An arginine on one of the target's helices is the most distinctive residue of this site, offering both a positive charge and a long side chain to lie against. The target is a colicin immunity domain-containing protein from Hymenobacter, possibly just one domain of it, and the binder is a nanobody. Every binding outcome here is a prediction from a modelled interface, and neither structures nor outcomes were measured.

Target: MNEANYRPIIEAYLGQQLSVDAYITAFMRQWKNDRDAQQPTSQQTTSDTLFARMMDRLFTSCDCYDENPEGPVGISESTLRDEVALFHPILWD

Starting nanobody: QVQLQESGGGLVQAGGSLRLSCAASGGILSVFDAGWFRQAPGKEREFVAASSYNGGSTYYADSVRGRFTISRDNAKNTVYLEMNSLKPEDTAVYYCAASVDGIDPDTEPEDINFWGQGTQVTVSS

In silico complex, binder last:
Amino acid sequence: MNEANYRPIIEAYLGQQLSVDAYITAFMRQWKNDRDAQQPTSQQTTSDTLFARMMDRLFTSCDCYDENPEGPVGISESTLRDEVALFHPILWD
Amino acid sequence: QVQLQESGGGLVQAGGSLRLSCAASGGILSVFDAGWFRQAPGKEREFVAASSYNGGSTYYADSVRGRFTISRDNAKNTVYLEMNSLKPEDTAVYYCAASVDGIDPDTEPEDINFWGQGTQVTVSS
């Protein structure tokens, strides 16, 4: 999992150069590319990194996004954006 | 902010060659499709060429196929358009483009996420 492939996507979204739909498309594509290249995670310390766990969390949020949330499983864009904004300084400050 | 900046335009005689460059903000070419559009005087902006972010696909407009070559150098954050056998009808402002979705001959300009400022190419007879 390469940070250089996520940082441009996250920063373009936070800088409002990408719509939420464009962000989700780019992020989920990158995450699925990493999943498809995955080695057995029990033997890789990088799969247990803070970065990897945070990207897994952001992927779940992308997957749960709903323009019109209903019930307990969908999340709004504001919730998704707030999470991304929280993670950015933790990762890159 | 994502930024795209073209260079390499100019005046060339018909049959000549030019190489355009597009400098992109660091890292975006590994995650975004990139391409070239052009706009001739009095016409709408039209697709020229595209290269997918993973390097697996390239696309060309029929009018330039076999004469133009798109390439990219992700280490230098640069996309190139090598233009050979230039014709007066290739005269246009050439724009670098980048998108999170694929760029192909059917992509409309409104579907592009990022544009450069453009570089003029003029082909004289």
């Amino acid at each position: 999992m390469n940070e250089a492939n996520y940082r441009p996507i996250i920063e373009a979204y936070l800088g409002q150069q990408l719509s939420v739909d464009a962000y989700i498309t780019a992020f989920m594509r990158q995450w699925k590319n990493d999943r498809d290249a995955q080695q057995p995670t029990s033997q890789q310390t990088t799969s247990d990194t803070l970065f990897a766990r945070m990207m897994d969390r952001l992927f779940t949020s992308c997957d749960c996004y709903d323009e019109n949330p209903e019930g307990p499983v969908g999340i709004s864009e504001s919730t998704l954006r707030d999470e991304v904004a929280l993670f950015h300084p933790i990762l890159w400050d | 902010q994502v930024q795209l900046q073209e260079s390499g335009g100019g005046l060339v005689q018909a049959g000549g060659s030019l190489r355009l460059s597009c400098a992109a903000s660091g890292g975006i070419l590994s995650v975004f499709d990139a391409g070239w559009f052009r706009q001739a005087p009095g016409k709408e902006r039209e697709f020229v060429a595209a290269s997918s972010y993973n390097g697996g696909s390239t696309y060309y407009a029929d009018s330039v196929r076999g004469r133009f070559t798109i390439s990219r150098d992700n280490a230098k954050n640069t996309v190139y358009l090598e233009m050979n056998s230039l014709k007066p009808e290739d005269t246009a402002v050439y724009y670098c483009a980048a998108s999170v979705d694929g760029i192909d001959p059917d992509t409309e300009p409104e579907d592009i996420n990022f544009w450069g400022q453009g570089t003029q190419v003029t082909v004289s007879s």

Numbering runs sequentially along each chain, with no antibody scheme. At the start, the binder's Gln1, Val2, Asn113 and Phe114 gathered around a target loop carrying Gln17 and Leu18, while its Val31, Tyr53 and Val100 reached the helices. Substitutions always refer to the binder, and each mutant was compared with the template, the best design up to then.

The first mutant combined Phe32 to Ile in CDR1 with Tyr53 to Trp in CDR2. Phe32 had grazed the target's Ile9, Leu18 and Ala26, while Tyr53 lay against its Arg29 and hydrogen-bonded to its Asn33. The pair gave a stronger predicted binder and became the template. Trp53 covered Arg29 and Asn33, Ile32 brushed Arg29, and the binder's Ile28 settled onto the target's Pro8. A broad indole suits an arginine, though either substitution could have helped.

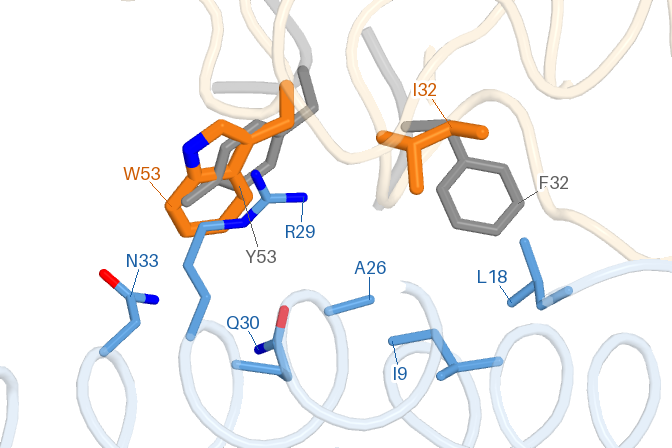
Tyr53 to Trp and Phe32 to Ile near the target's Arg29 and Asn33, with old side chains gray, new ones orange and target residues blue. In every panel, a dashed line is a polar contact in that particular model; the text counts only contacts that most of the models share.

Next came Ala34 to Val, at a position without lasting target contact, and Trp53 to Tyr, on Arg29 and Asn33. Together they were expected to make binding much weaker. The model could not place the binder reliably. Tyrosine had worked in the starting design, so crowding by Val34 is a possible cause.

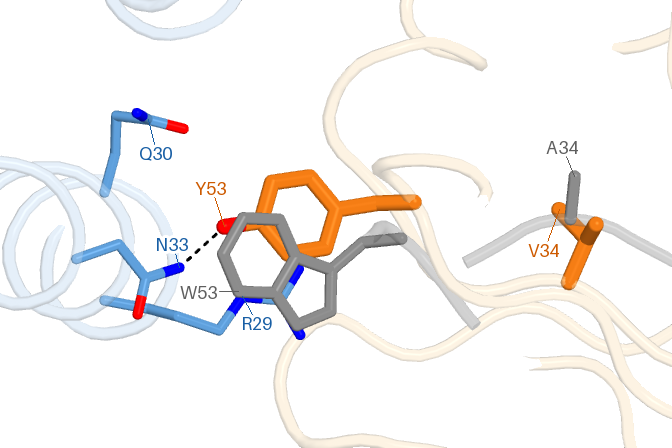
Trp53 to Tyr and Ala34 to Val, with the target's Arg29, Gln30 and Asn33.

Asp33 to Ser, Asp101 to Gly and Phe114 to Tyr followed. Asp33 had no persistent contact, Asp101 skimmed the target's Thr25, and Phe114 rested on Gln17 and Leu18. The short version: likely far worse binding. No trustworthy complex emerged, though a glycine loosening CDR3 or a hydroxyl beside Leu18 might have been responsible.

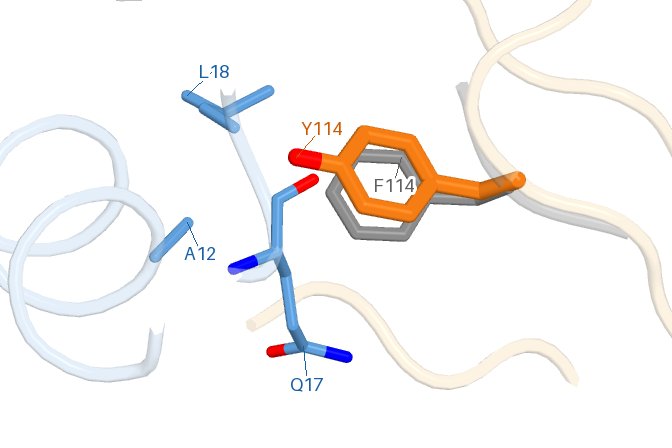
Phe114 to Tyr, laid onto the template's pose, with the target's Ala12, Gln17 and Leu18.

Another mutant carried Val31 to Thr, Asp101 to Gly and Phe114 to Ile. Besides the Thr25 and loop contacts, this involved Val31, which sat against the target's Asn5 and Ile9 and made a backbone hydrogen bond to Arg29. Predicted binding was greatly weakened. The pose was uncertain, and threonine's polarity next to Ile9 was only one possible cause.

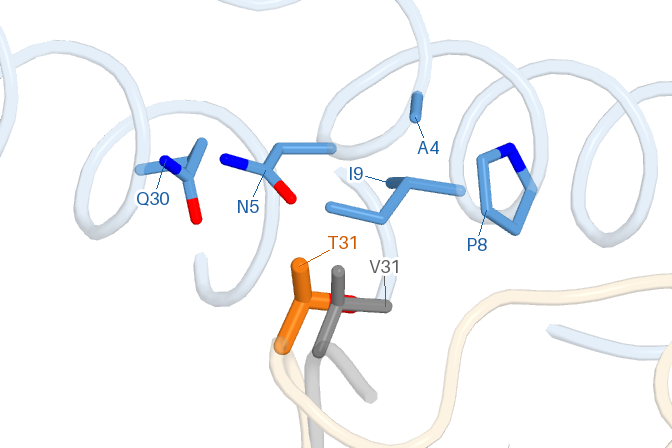
Val31 to Thr, laid onto the template's pose, near the target's Asn5, Pro8 and Ile9.

Trp53 to Asp alone replaced the ring on Arg29 and Asn33. This left a stronger modelled binder, which became the template. Asp53 and the binder's Asp33 both formed salt bridges with Arg29, while the backbone hydrogen bonds from Val31 and Val100 to it disappeared. Charge pairing apparently outweighed those losses.

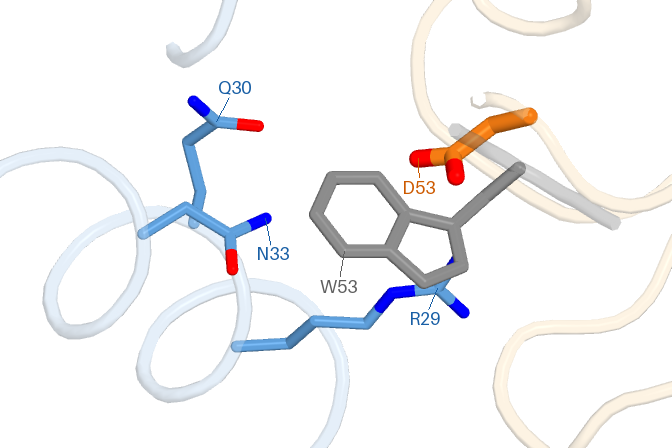
Trp53 to Asp, with the target's Arg29, Gln30 and Asn33.

Then came Val31 to Ile, Ile32 to Phe and Asn113 to Glu. Val31 had touched Asn5, Pro8 and Ile9, Ile32 had grazed Ala26, and Asn113 had leaned on Leu18. The model expected much weaker binding and found no dependable pose. Extra bulk in CDR1 or a charge against leucine could explain it.

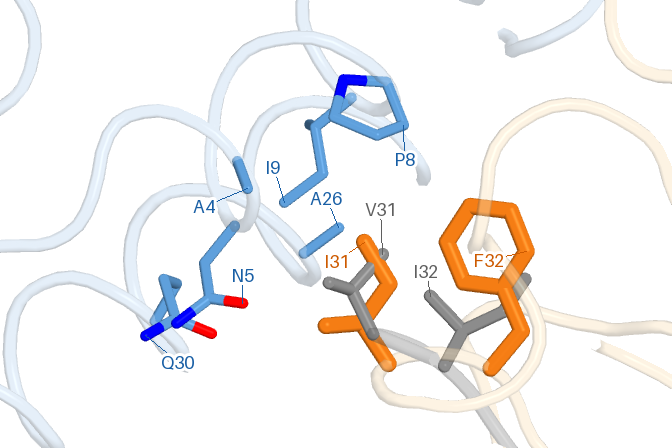
Val31 to Ile and Ile32 to Phe, near the target's Asn5, Pro8, Ile9 and Ala26.

Asp53 to Trp was tried with Pro109 to Leu and Asn113 to Ile. Asp53 had paired with Arg29, Pro109 had no regular contact, and Asn113 touched Leu18. In short, better binding was likely, and all three were carried forward. Trp53 again covered Arg29 and Asn33, and the backbone bonds to Arg29 returned, although Val31 left Pro8 and Val100 left Ala26. Leu109 stayed off the target, and Ile113 sat on Leu18. That hydrophobic match is a plausible reason, but it was never isolated.

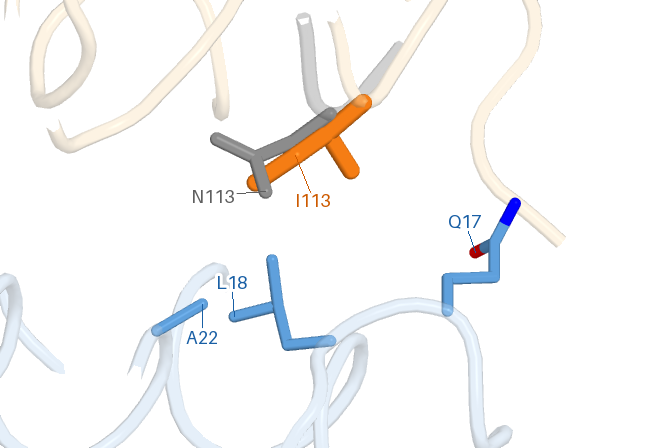
Asn113 to Ile, with the target's Gln17, Leu18 and Ala22.

Ile28 to Val, Val31 to Gly and Ile113 to Phe changed the residues on Pro8, on Asn5 and Ile9, and on Leu18, respectively. Computed binding fell sharply. No convincing pose remained, perhaps because the smaller CDR1 side chains left the helix uncovered.

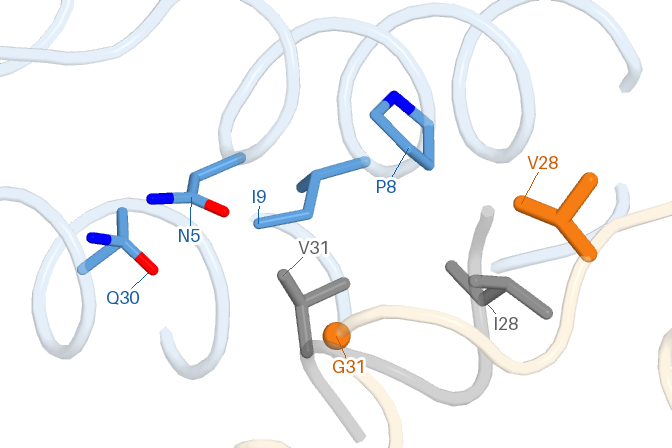
Val31 to Gly and Ile28 to Val, near the target's Asn5, Pro8 and Ile9.

Glu108 to Asp shortened a CDR3 residue with no sustained target contact. The mutant was predicted to be about as good a binder, so the template stayed. Asp108 also kept clear of the target and preserved the charge, which probably explains the indifference.

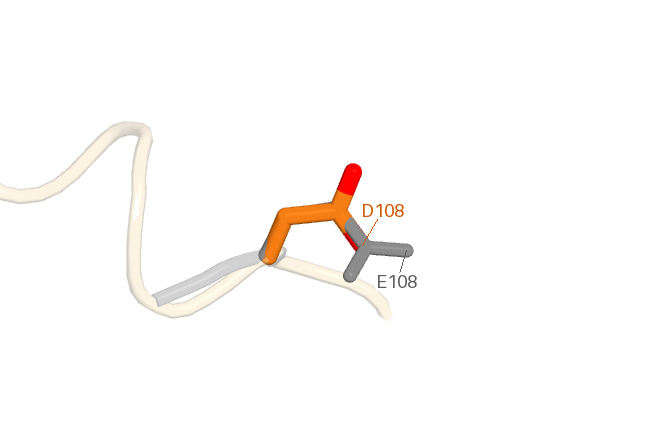
Glu108 to Asp, with no target residue close enough to draw.

Ile32 to Pro, Asp33 to Tyr and Asp101 to His came together. Ile32 had brushed Arg29, Asp33 had formed a salt bridge with it, and Asp101 had skimmed Thr25. These were expected to weaken binding greatly. The placement was unreliable, possibly because the charge pair was gone or proline distorted CDR1.

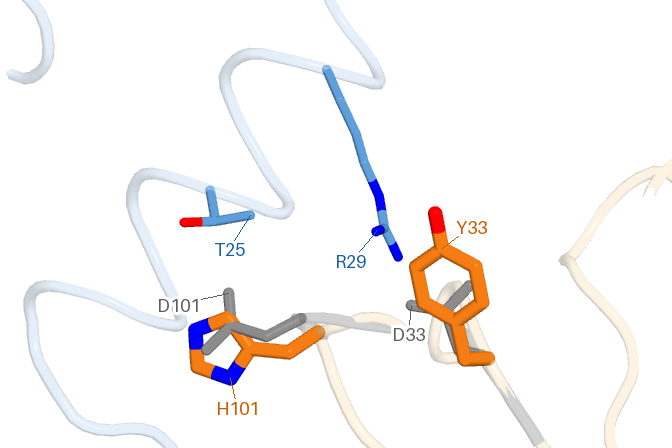
Asp101 to His and Asp33 to Tyr, laid onto the template's pose, with the target's Thr25 and Arg29.

Gly26 to Leu, at a residue just reaching Pro8, was paired with Asp33 to Tyr, at the Arg29 salt bridge. The forecast was far worse binding. Leu26 took up Pro8 and Val31 met Arg29 and Gln30, but Tyr33 found no steady partner. Ile28 lost Pro8, Gln1 lost its hydrogen bond to the target's Gly15 backbone, and Val2 stopped packing against Gln17. The new packing seemingly displaced better contacts, and the missing salt bridge may have added to the cost.

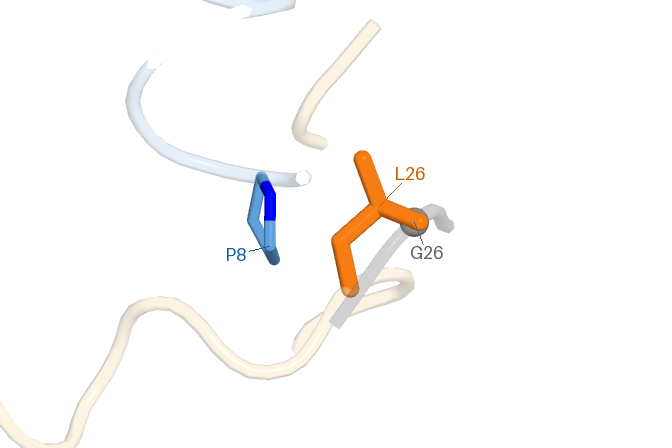
Gly26 to Leu beside the target's Pro8.

Val31 to Thr, Trp53 to Glu and Phe114 to Thr altered the side chains on Asn5 and Ile9, on Arg29 and Asn33, and on Gln17 and Leu18. Modelled binding was severely weakened. No credible complex formed. Since an acid had worked at position 53, the threonines seem likelier culprits, though glutamate is longer than aspartate.

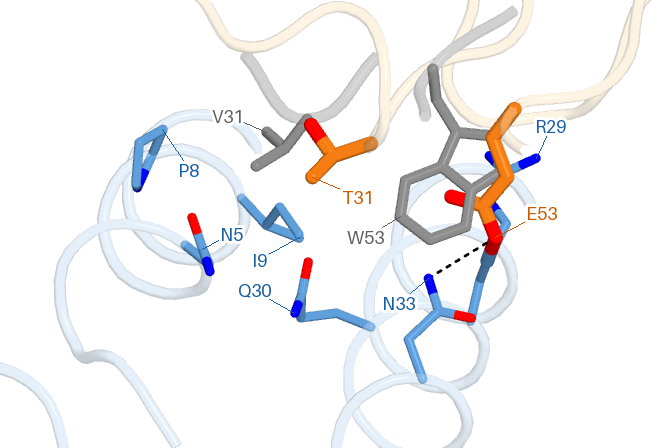
Val31 to Thr and Trp53 to Glu, near the target's Asn5, Ile9, Arg29 and Asn33.

Gly26 to Ser revisited the light contact with Pro8 on its own. It yielded a stronger predicted binder and became the template. Ser26 still only grazed Pro8, but Ile28 gained contact with Ile9. A small side chain may have steadied CDR1 without crowding it.

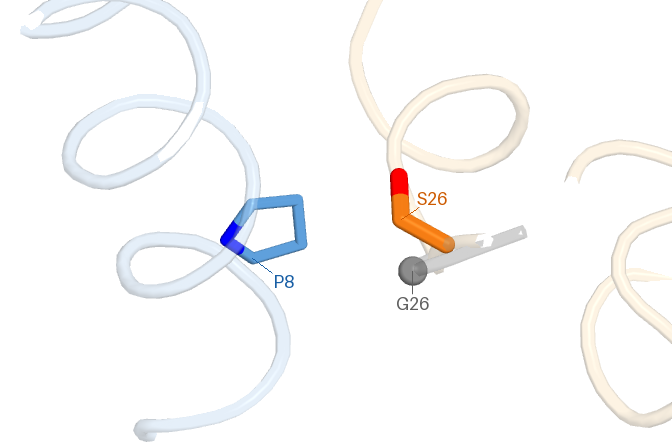
Gly26 to Ser beside the target's Pro8.

Ser26 to Ala, Val31 to Gly and Asp101 to Gly affected the glancing contacts with Pro8 and Thr25 and the packing on Asn5 and Ile9. Binding was expected to be much weaker. The model settled on no firm pose, perhaps because glycines removed packing and loosened both loops.

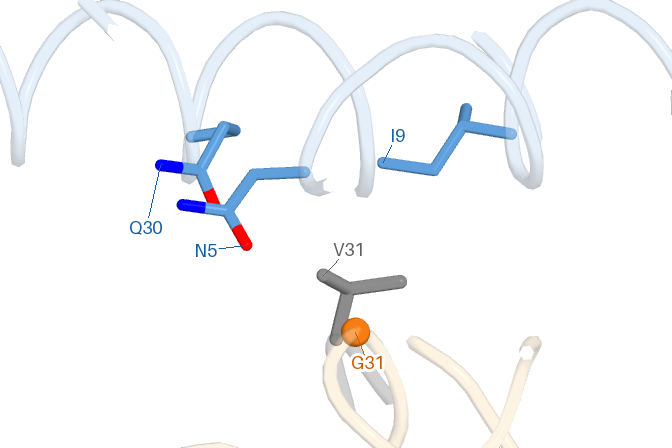
Val31 to Gly, with the target's Asn5, Ile9 and Gln30.

Gly27 to Lys, at the edge of Pro8, accompanied Phe114 to His, on Gln17 and Leu18. The verdict was likely far worse binding. Lys27 lay on Pro8 and Trp53 gained Gln30. His114 touched Gln17 and hydrogen-bonded to its backbone but lost Leu18, while Gln1 let go of Gly15 and Gln17. The weakened hold on that loop probably mattered most.

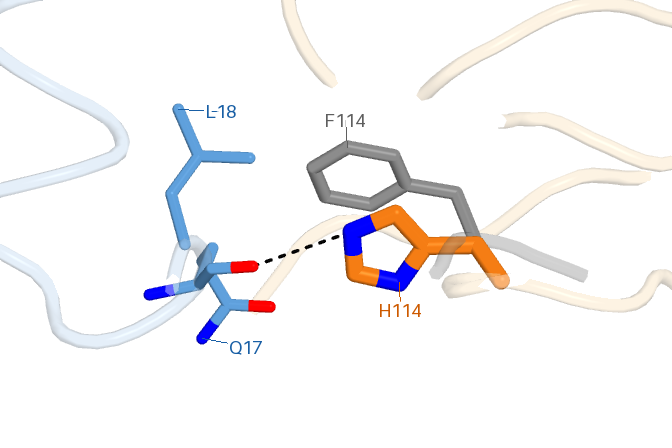
Phe114 to His, with the target's Gln17 and Leu18.

Phe114 to Glu alone replaced the ring on Gln17 and Leu18. Predicted binding dropped steeply. Glu114 made no lasting contact and the binder shifted. Gln1 traded Gly15 and Gln17 for a backbone bond with the target's Gln16, the binder's Ser25 bonded to Gln17, and Val31 reached Pro8. A carboxylate presumably could not replace hydrophobic packing on leucine.

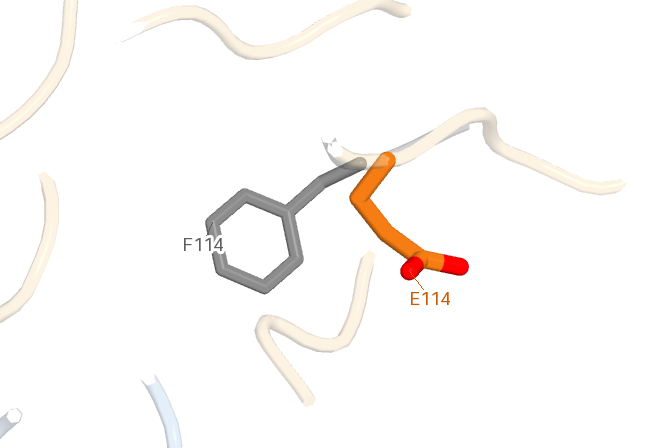
Phe114 to Glu, with the template laid onto the new pose and no target residue close enough to draw.

The best design was the Gly26 to Ser mutant, which also carried Ile32, Trp53, Leu109 and Ile113. It was predicted to bind far better than the start, with a confidently modelled interface.

Final nanobody: QVQLQESGGGLVQAGGSLRLSCAASSGILSVIDAGWFRQAPGKEREFVAASSWNGGSTYYADSVRGRFTISRDNAKNTVYLEMNSLKPEDTAVYYCAASVDGIDPDTELEDIIFWGQGTQVTVSS

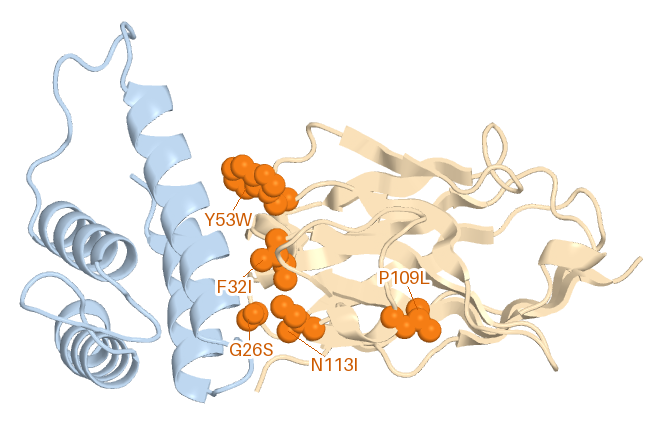
The final complex, with the target pale blue, the binder pale orange and side chains differing from the start as orange spheres.

For this target, the predictions favor a hydrophobic cover on Leu18, supplied by the binder's Phe114 and Ile113, with Gln1 and Val2 hydrogen-bonded to the same loop. They favor Ile28 and Val31 against the Asn5, Pro8 and Ile9 helix, and Val100 on Ala22 and Thr25. Arg29 accepted either an aspartate or a tryptophan at position 53, and the best design used the ring alongside backbone hydrogen bonds from Val31 and Val100. Position 26 did best with a small serine.

The clearest thing to avoid is an acid in place of Phe114. Bulk at 26 or 27 and any replacement of Val31, Asp33 or Asp101 also accompanied large predicted losses, but only in combined mutants, so those warnings are less certain.